How does a protein grip a helical surface where a few hydrophobic side chains lie among many charges of both signs? That is the problem posed by this site on the flagellar protein FliT from Coprothermobacter, and our binder is a nanobody. Every structure and every shift in binding described here comes from computation, and none has been measured.

Here is the target: MEGVDALLKRYSELLDDVIDAISHSDLDKVSKYVLVLQDVITLIAQELEEHPEEKHKHADTVKVIHEKQQKIISLLELQAQDLLREVEETTNTYQARKTYEQNKGIR

And here is the starting nanobody: EVQLVESGGGQVETGGSLRLSCQASGSISDFRFMAWFRQRPGKEREFVATILSRDDVTTYGSSVKGRFTISRDNAKSTVYLQMNSLKPEDTAVYYCYAARRSSDSWGQGTQVTVSS

Structure prediction before any mutation:
């Protein structure tokens, strides 16, 4: 059975890659991985539904996967907050420069 | 840096078949997965199919499931997309994508045109 064991190992490896990609602000890579992760988790769920006796065997691995998923969500939320702050700073800088130029009579 | 070269695109009639190839310039054994994406005229790039690196786990976009098959040949460092029962809405530039632990790569794309 290359089923649940292999799928769980692959899923956990992909999560590590996503965590690394977020750390380097490579959100395009993250978006590609998320598509694959969604498909792999679906296959895992199907295997566990068909083989419920396997659930307790993998409980620790599932817990680690859950922790990695939560870390990814938290990192993405921070990334979104940082991006929003950068947009606000750029907007404020543009308005300040425009006001300064008008006050000096420079156009 | 791994380069990806797509081939096999072209013009075909509705109902026809094409096989796309994506050859990598180096070993694909350390890839996480390889995938095909496409960009239809006036649309954003969309997912078509994925194959994981060391097993035959494959997934497909809903619009192509049952018609397209992704596969690979590790000895040739090549991934294939067999496209059957082609429809005019399959007309697009098809891009090969390879995911690695430290980097990723895109091909330059190959045009597929399905005439009615």
């Amino acid at each position: 059975m290359e089923g649940v064991d292999a799928l769980l190992k692959r899923y956990s490896e992909l999560l590590d890659d996503v965590i690394d990609a977020i750390s380097h602000s490579d959100l395009d890579k993250v978006s590609k991985y998320v598509l694959v992760l969604q498909d792999v988790i679906t296959l895992i769920a199907q295997e566990l539904e068909e083989h419920p006796e396997e659930k307790h065997k993998h409980a620790d691995t599932v817990k680690v996967i859950h922790e990695k998923q939560q870390k990814i969500i938290s990192l993405l939320e921070l990334q979104a907050q940082d991006l929003l702050r950068e947009v606000e700073e750029t907007t404020n800088t543009y308005q300040a420069r425009k006001t300064y130029e008008q006050n000096k009579g420079i156009r | 840096e791994v380069q990806l070269v797509e081939s096999g695109g072209g013009q075909v009639e509705t109902g026809g078949s094409l096989r796309l190839s994506c050859q990598a310039s180096g070993s694909i054994s350390d890839f996480r997965f390889m995938a095909w994406f496409r960009q239809r005229p006036g649309k954003e790039r969309e997912f078509v199919a994925t194959i994981l690196s060391r097993d035959d786990v494959t997934t497909y976009g809903s619009s192509v499931k049952g018609r397209f098959t992704i596969s690979r040949d590790n000895a040739k460092s090549t991934v294939y997309l067999q496209m059957n029962s082609l429809k005019p809405e399959d007309t697009a530039v098809y891009y090969c994508y390879a995911a690695r632990r430290s980097s990723d790569s895109w091909g330059q794309g190959t045009q597929v045109t399905v005439s009615s």

Residues are numbered sequentially along each chain, not by an antibody scheme. At the outset, the binder's Phe33 rests on the target's Leu14, Tyr33 and Val36, while its Arg32 pairs with the target's Glu13 and Asp17. At each step a script makes changes to the best design so far, which we call the incumbent.

We begin in CDR3 with Y97W and R100W, a pair predicted to be strongly deleterious. In the incumbent, Tyr97 lies against target Lys32, and the backbone of Arg100 hydrogen-bonds to target Lys29 and Tyr33. The variant cannot be placed reliably, perhaps because two indole rings are too much bulk here.

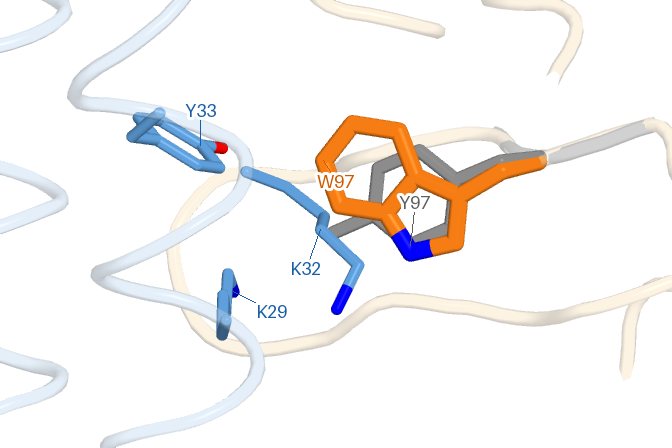
Y97W is overlaid on the earlier pose near target Lys29, Lys32 and Tyr33, with the old side chain gray, the new one orange and target residues blue. The close-ups each come from a single predicted structure, whose polar contacts are dashed; a bond that most other predictions lack is treated as absent in the text.

Further along that loop come S102D and S103G, and predicted affinity is lower. Both serines only graze target Lys29, and the variant has no trustworthy pose, so the contacts do not explain the loss.

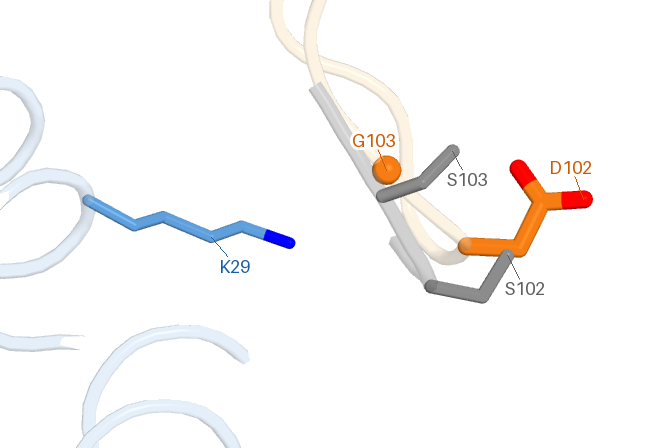
S102D and S103G appear beside target Lys29.

Now we move to CDR2 with L52F and V57I, which together outperform the incumbent in silico. Leu52 leans on target Arg10, whereas Phe52 also reaches Leu14, Val36 and Val40. Val57 hardly meets the target, but Ile57 settles against its Glu2, Ala6 and Leu7. Both larger side chains plausibly bury more hydrophobic surface, and both are carried forward.

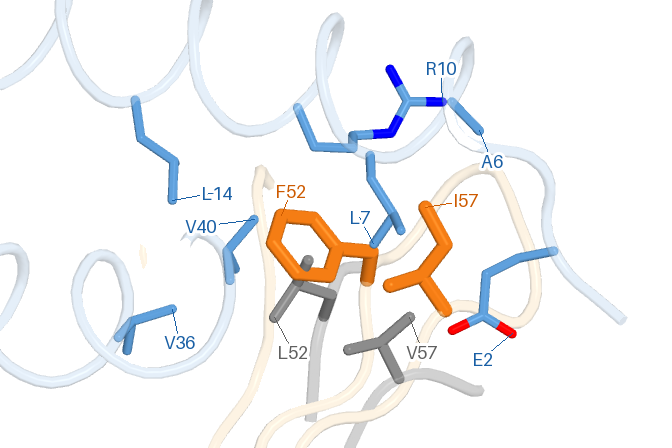
L52F and V57I are shown with target Ala6, Leu7, Arg10, Leu14, Val36 and Val40.

R101Q, in CDR3, is predicted to destabilize the complex. The backbone hydrogen bond to target Lys29 survives, so that contact offers no explanation. The arginine's charge or reach may matter near the target's acidic residues, and it stays.

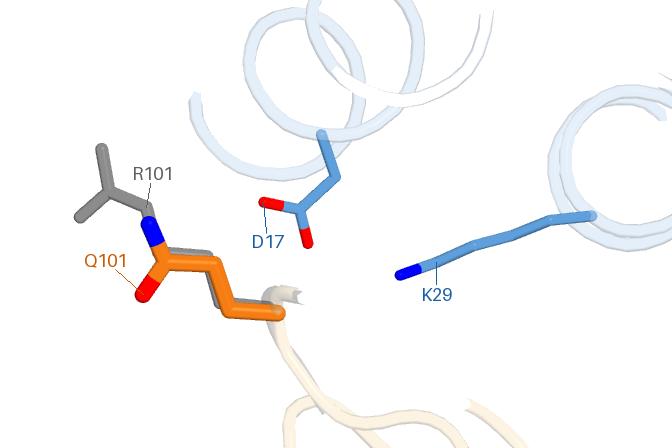
R101Q is drawn with target Asp17 and Lys29.

The next step, D104E in the same loop, is predicted to be beneficial. Aspartate just brushes target Lys29, while glutamate, one methylene longer, lies against it, though close to the like charge of target Asp26. Elsewhere, binder Asp55 gains contact with target Arg10. Glu104 joins the incumbent.

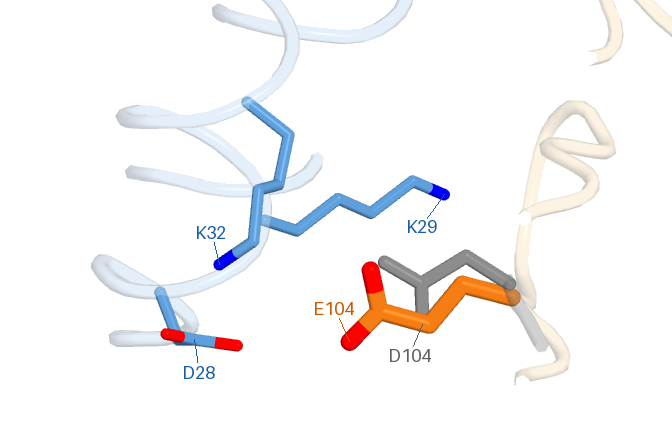
D104E sits among target Asp28, Lys29 and Lys32.

With R32K in CDR1 and D56A and T59K in CDR2, predicted affinity is far lower. The incumbent's Arg32 forms salt bridges with target Glu13 and Asp17, its Asp56 makes a backbone hydrogen bond to target Glu2, and its Thr59 hydrogen-bonds to target Asp39. No dependable pose emerges, and we cannot divide the blame.

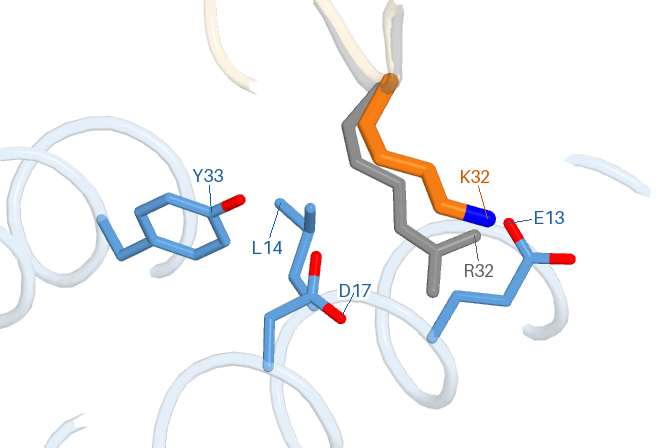
R32K is laid onto the earlier pose by target Glu13, Leu14, Asp17 and Tyr33.

Next are D55Y, I57Y and S102E, which underperform badly in silico and leave the binding mode uncertain. Tyrosine cannot replace the salt bridge from binder Asp55 to target Arg10, and a ring may crowd the spot where Ile57 meets target Ala6 and Leu7. Binder Ser102 has little contact to lose.

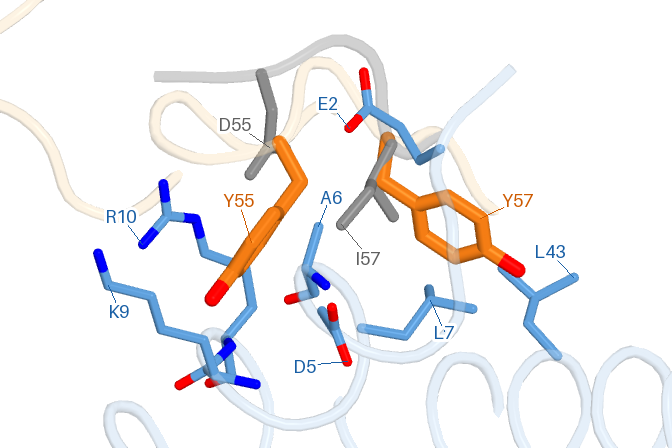
D55Y and I57Y are set on the earlier pose near target Glu2, Ala6, Leu7 and Arg10.

D55Y returns with I57M and R101K, and this set is predicted to destabilize the complex greatly. There is no reliable structure to inspect. Losing the salt bridge to target Arg10 is a shared suspect, but the set also replaces the closely fitted Ile57, along with Arg101, whose backbone binds target Lys29.

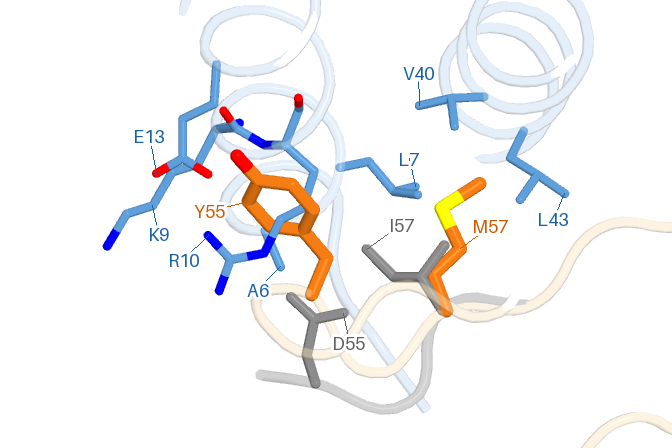
D55Y and I57M are superimposed on the earlier pose with target Ala6, Leu7, Arg10 and Leu43.

Back in CDR3, A99P with S102V is predicted to be deleterious. Proline touches target Tyr33 as alanine does, and valine, like serine, stays at the fringe. However, binder Arg100 loses its backbone hydrogen bond to Tyr33, and binder Asp55 its packing against target Arg10. Proline may constrain the loop unfavorably, though it is not tested alone.

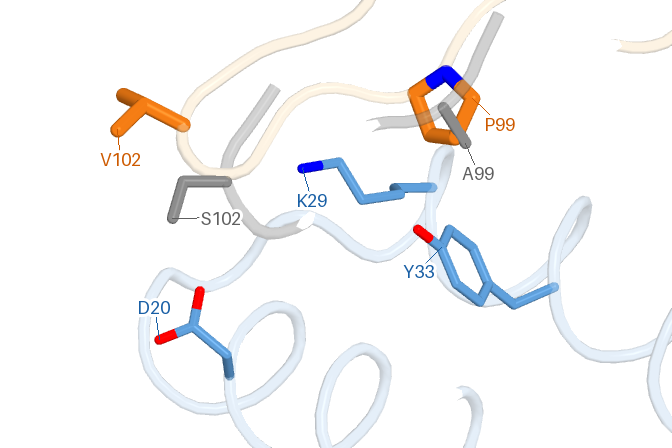
A99P and S102V are shown with target Asp20, Lys29 and Tyr33.

Then come D30S, R100S and E104D, and predicted affinity is higher. Position 30, in CDR1, has no persistent target contact either way. Ser100 keeps the backbone hydrogen bonds to target Lys29 and Tyr33, and Asp104 still rests on Lys29. What is new is a salt bridge from binder Arg101 to target Asp20. It may account for the gain, but no single change can claim it. All three enter the incumbent.

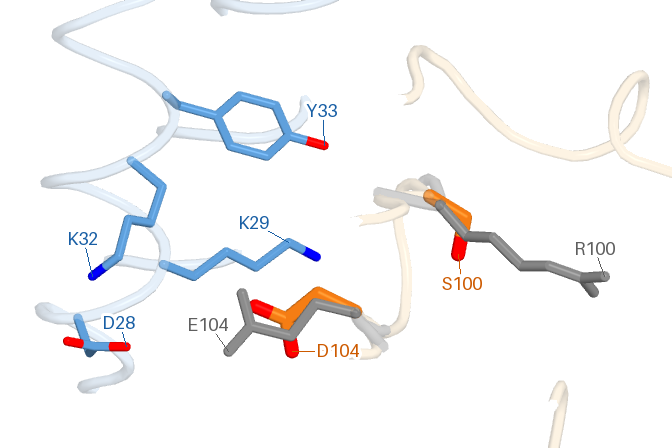
R100S and E104D appear with target Asp28, Lys29, Lys32 and Tyr33.

I57V restores the original CDR2 residue and is predicted to be strongly deleterious. Isoleucine contacts target Ala6, Leu7 and Arg10, and with one carbon fewer the nanobody no longer docks convincingly. Because this change comes alone, it suggests that the extra reach matters a great deal.

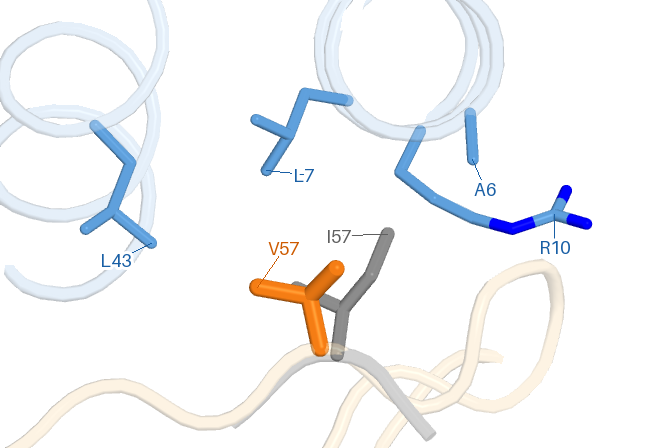
I57V is placed on the earlier pose beside target Ala6, Leu7, Arg10 and Leu43.

D104E comes around again, and this time it is predicted to be neutral. Glutamate adds a salt bridge to target Lys32, but binder Arg101 loses its bridge to target Asp20, and the two effects may cancel. So the value of a change depends on the sequence around it. The incumbent keeps Asp104.

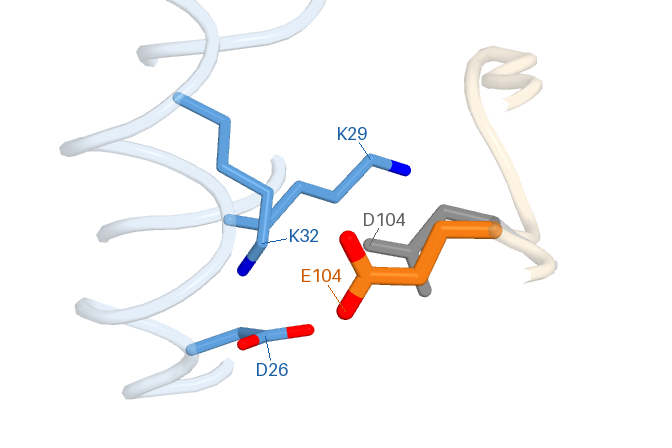
D104E is drawn with target Asp26, Lys29 and Lys32.

The CDR2 pair T50D and T59Y underperforms by a wide margin in silico. Thr50 sits on target Val36, where a carboxylate would probably be costly to bury, and Thr59 makes a hydrogen bond to target Asp39 that a much longer tyrosine might not preserve. Without a credible pose, both explanations remain guesses.

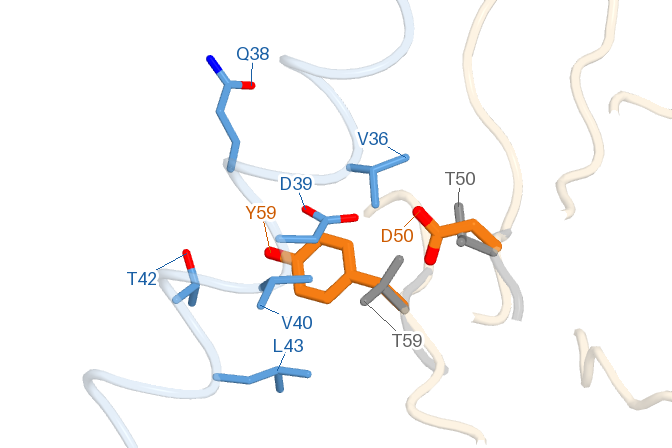
T50D and T59Y are overlaid on the earlier pose near target Val36, Asp39, Val40 and Leu43.

What about R101K on its own? Predicted affinity is lower. Lysine retains the backbone hydrogen bond to target Lys29 but lacks arginine's contact with target Asp17 and salt bridge to Asp20. Binder Ile57 also slips off target Arg10. Since glutamine falls short too, the guanidinium group seems to offer something that neither polarity nor charge alone supplies.

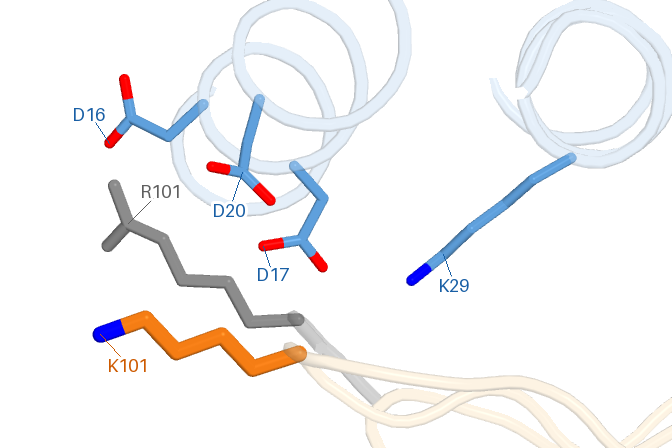
R101K is shown with target Asp16, Asp17, Asp20 and Lys29.

F52L together with Y97N is predicted to destabilize the complex severely, and the variant finds no convincing placement. Two of the binder's aromatic rings go at once, one spanning target Arg10, Leu14, Val36 and Val40, the other lying on target Lys32. Either loss could contribute.

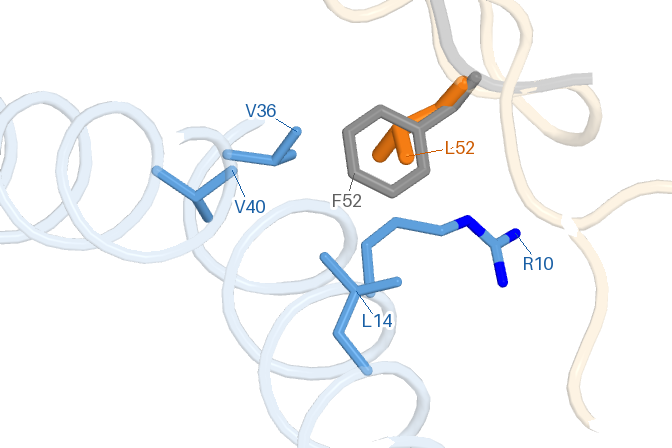
F52L is laid onto the earlier pose among target Arg10, Leu14, Val36 and Val40.

For R32G and D55M, predicted affinity is much lower. Neither new residue can form a salt bridge, so the binder gives up the pairing of Arg32 with target Glu13 and Asp17, and of Asp55 with target Arg10. That is a plausible cause, although the resulting pose is too uncertain to read.

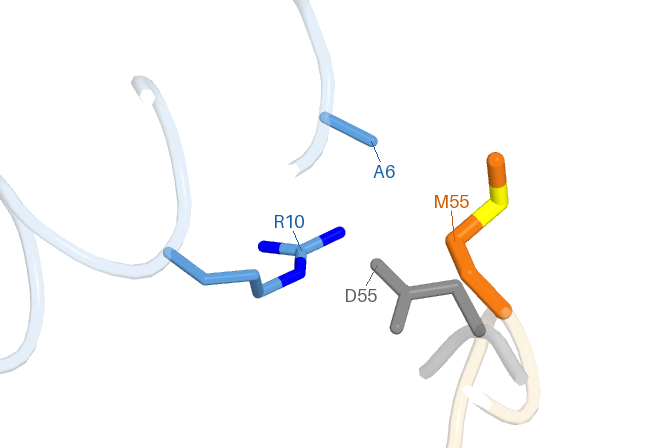
D55M is set on the earlier pose next to target Ala6 and Arg10.

Now S102W arrives with D104E, and the pair is predicted to stabilize the complex. Where serine merely skims target Lys29, Trp102 lies against target Asp20. Glu104 again bridges to target Lys32, despite the nearby acids Asp26 and Asp28, and binder Asp55 comes close to the like charge of target Glu2. Because D104E alone is neutral on this same incumbent, the tryptophan appears to make the difference, at least alongside glutamate. Both are kept.

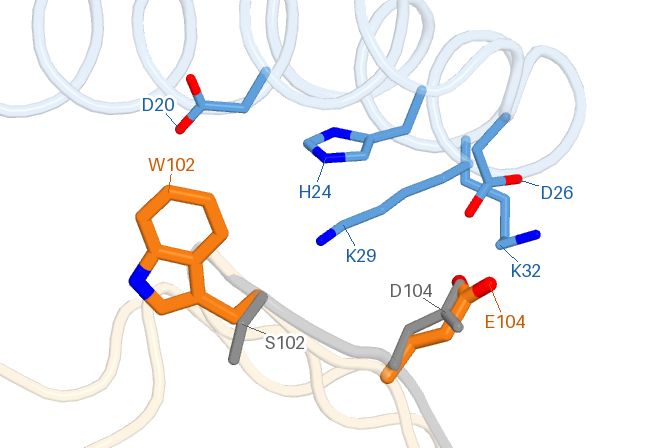
S102W and D104E appear with target Asp20, His24, Asp26, Lys29 and Lys32.

D55R, in CDR2, is predicted to be highly deleterious. Asp55 sits near target Glu2 but forms a salt bridge with target Arg10, and reversing its charge leaves no well-defined pose. Pairing with Arg10 probably matters more than relieving repulsion from Glu2, which fits the earlier losses involving tyrosine and methionine here.

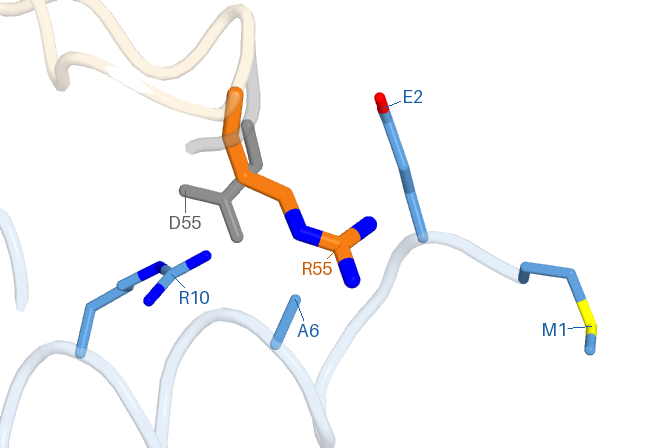
D55R is drawn with target Met1, Glu2, Ala6 and Arg10.

F52P, in the same loop, underperforms dramatically in silico, and its placement is unresolved. Proline is presumably too small to cover target Arg10, Leu14, Val36 and Val40 as phenylalanine does, and it may also distort the backbone.

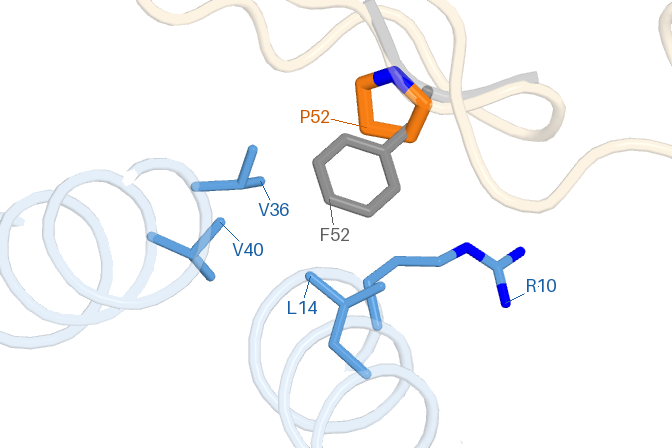
F52P is superimposed on the earlier pose with target Arg10, Leu14, Val36 and Val40.

That leaves as our best design the incumbent carrying D30S, L52F, V57I, R100S, S102W and D104E. Its interface is modelled with confidence, and its predicted affinity is far higher than that of the starting nanobody.

Here is its sequence: EVQLVESGGGQVETGGSLRLSCQASGSISSFRFMAWFRQRPGKEREFVATIFSRDDITTYGSSVKGRFTISRDNAKSTVYLQMNSLKPEDTAVYYCYAASRWSESWGQGTQVTVSS

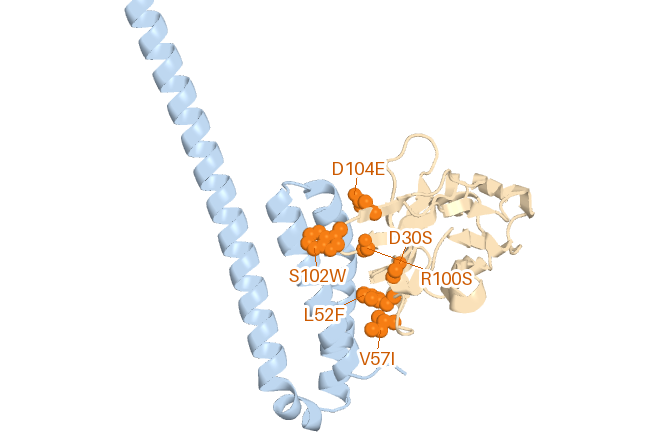
The whole final complex has the target in pale blue and the binder in pale orange, with side chains that differ from the start as orange spheres.

So what does this target want from a binder? The predictions favor a well-filled hydrophobic center, with an aromatic ring at binder position 52 joining Phe33 on target Leu14 and Val36, and isoleucine at 57 reaching target Ala6 and Leu7. Around that center they favor matched charges: binder Arg32 against target Glu13 and Asp17, binder Asp55 against target Arg10, and arginine specifically at 101 against target Asp20.

In CDR3, serine suffices at 100, where the backbone does the bonding, and tryptophan at 102 is favored together with glutamate at 104. The binder's Thr50, Thr59 and Tyr97 look worth keeping, although they, like Arg32, are only ever changed in combination. What the predictions warn against is shrinking the hydrophobic side chains at 52 and 57, removing or reversing the charge at 55, and assuming that lysine can stand in for arginine.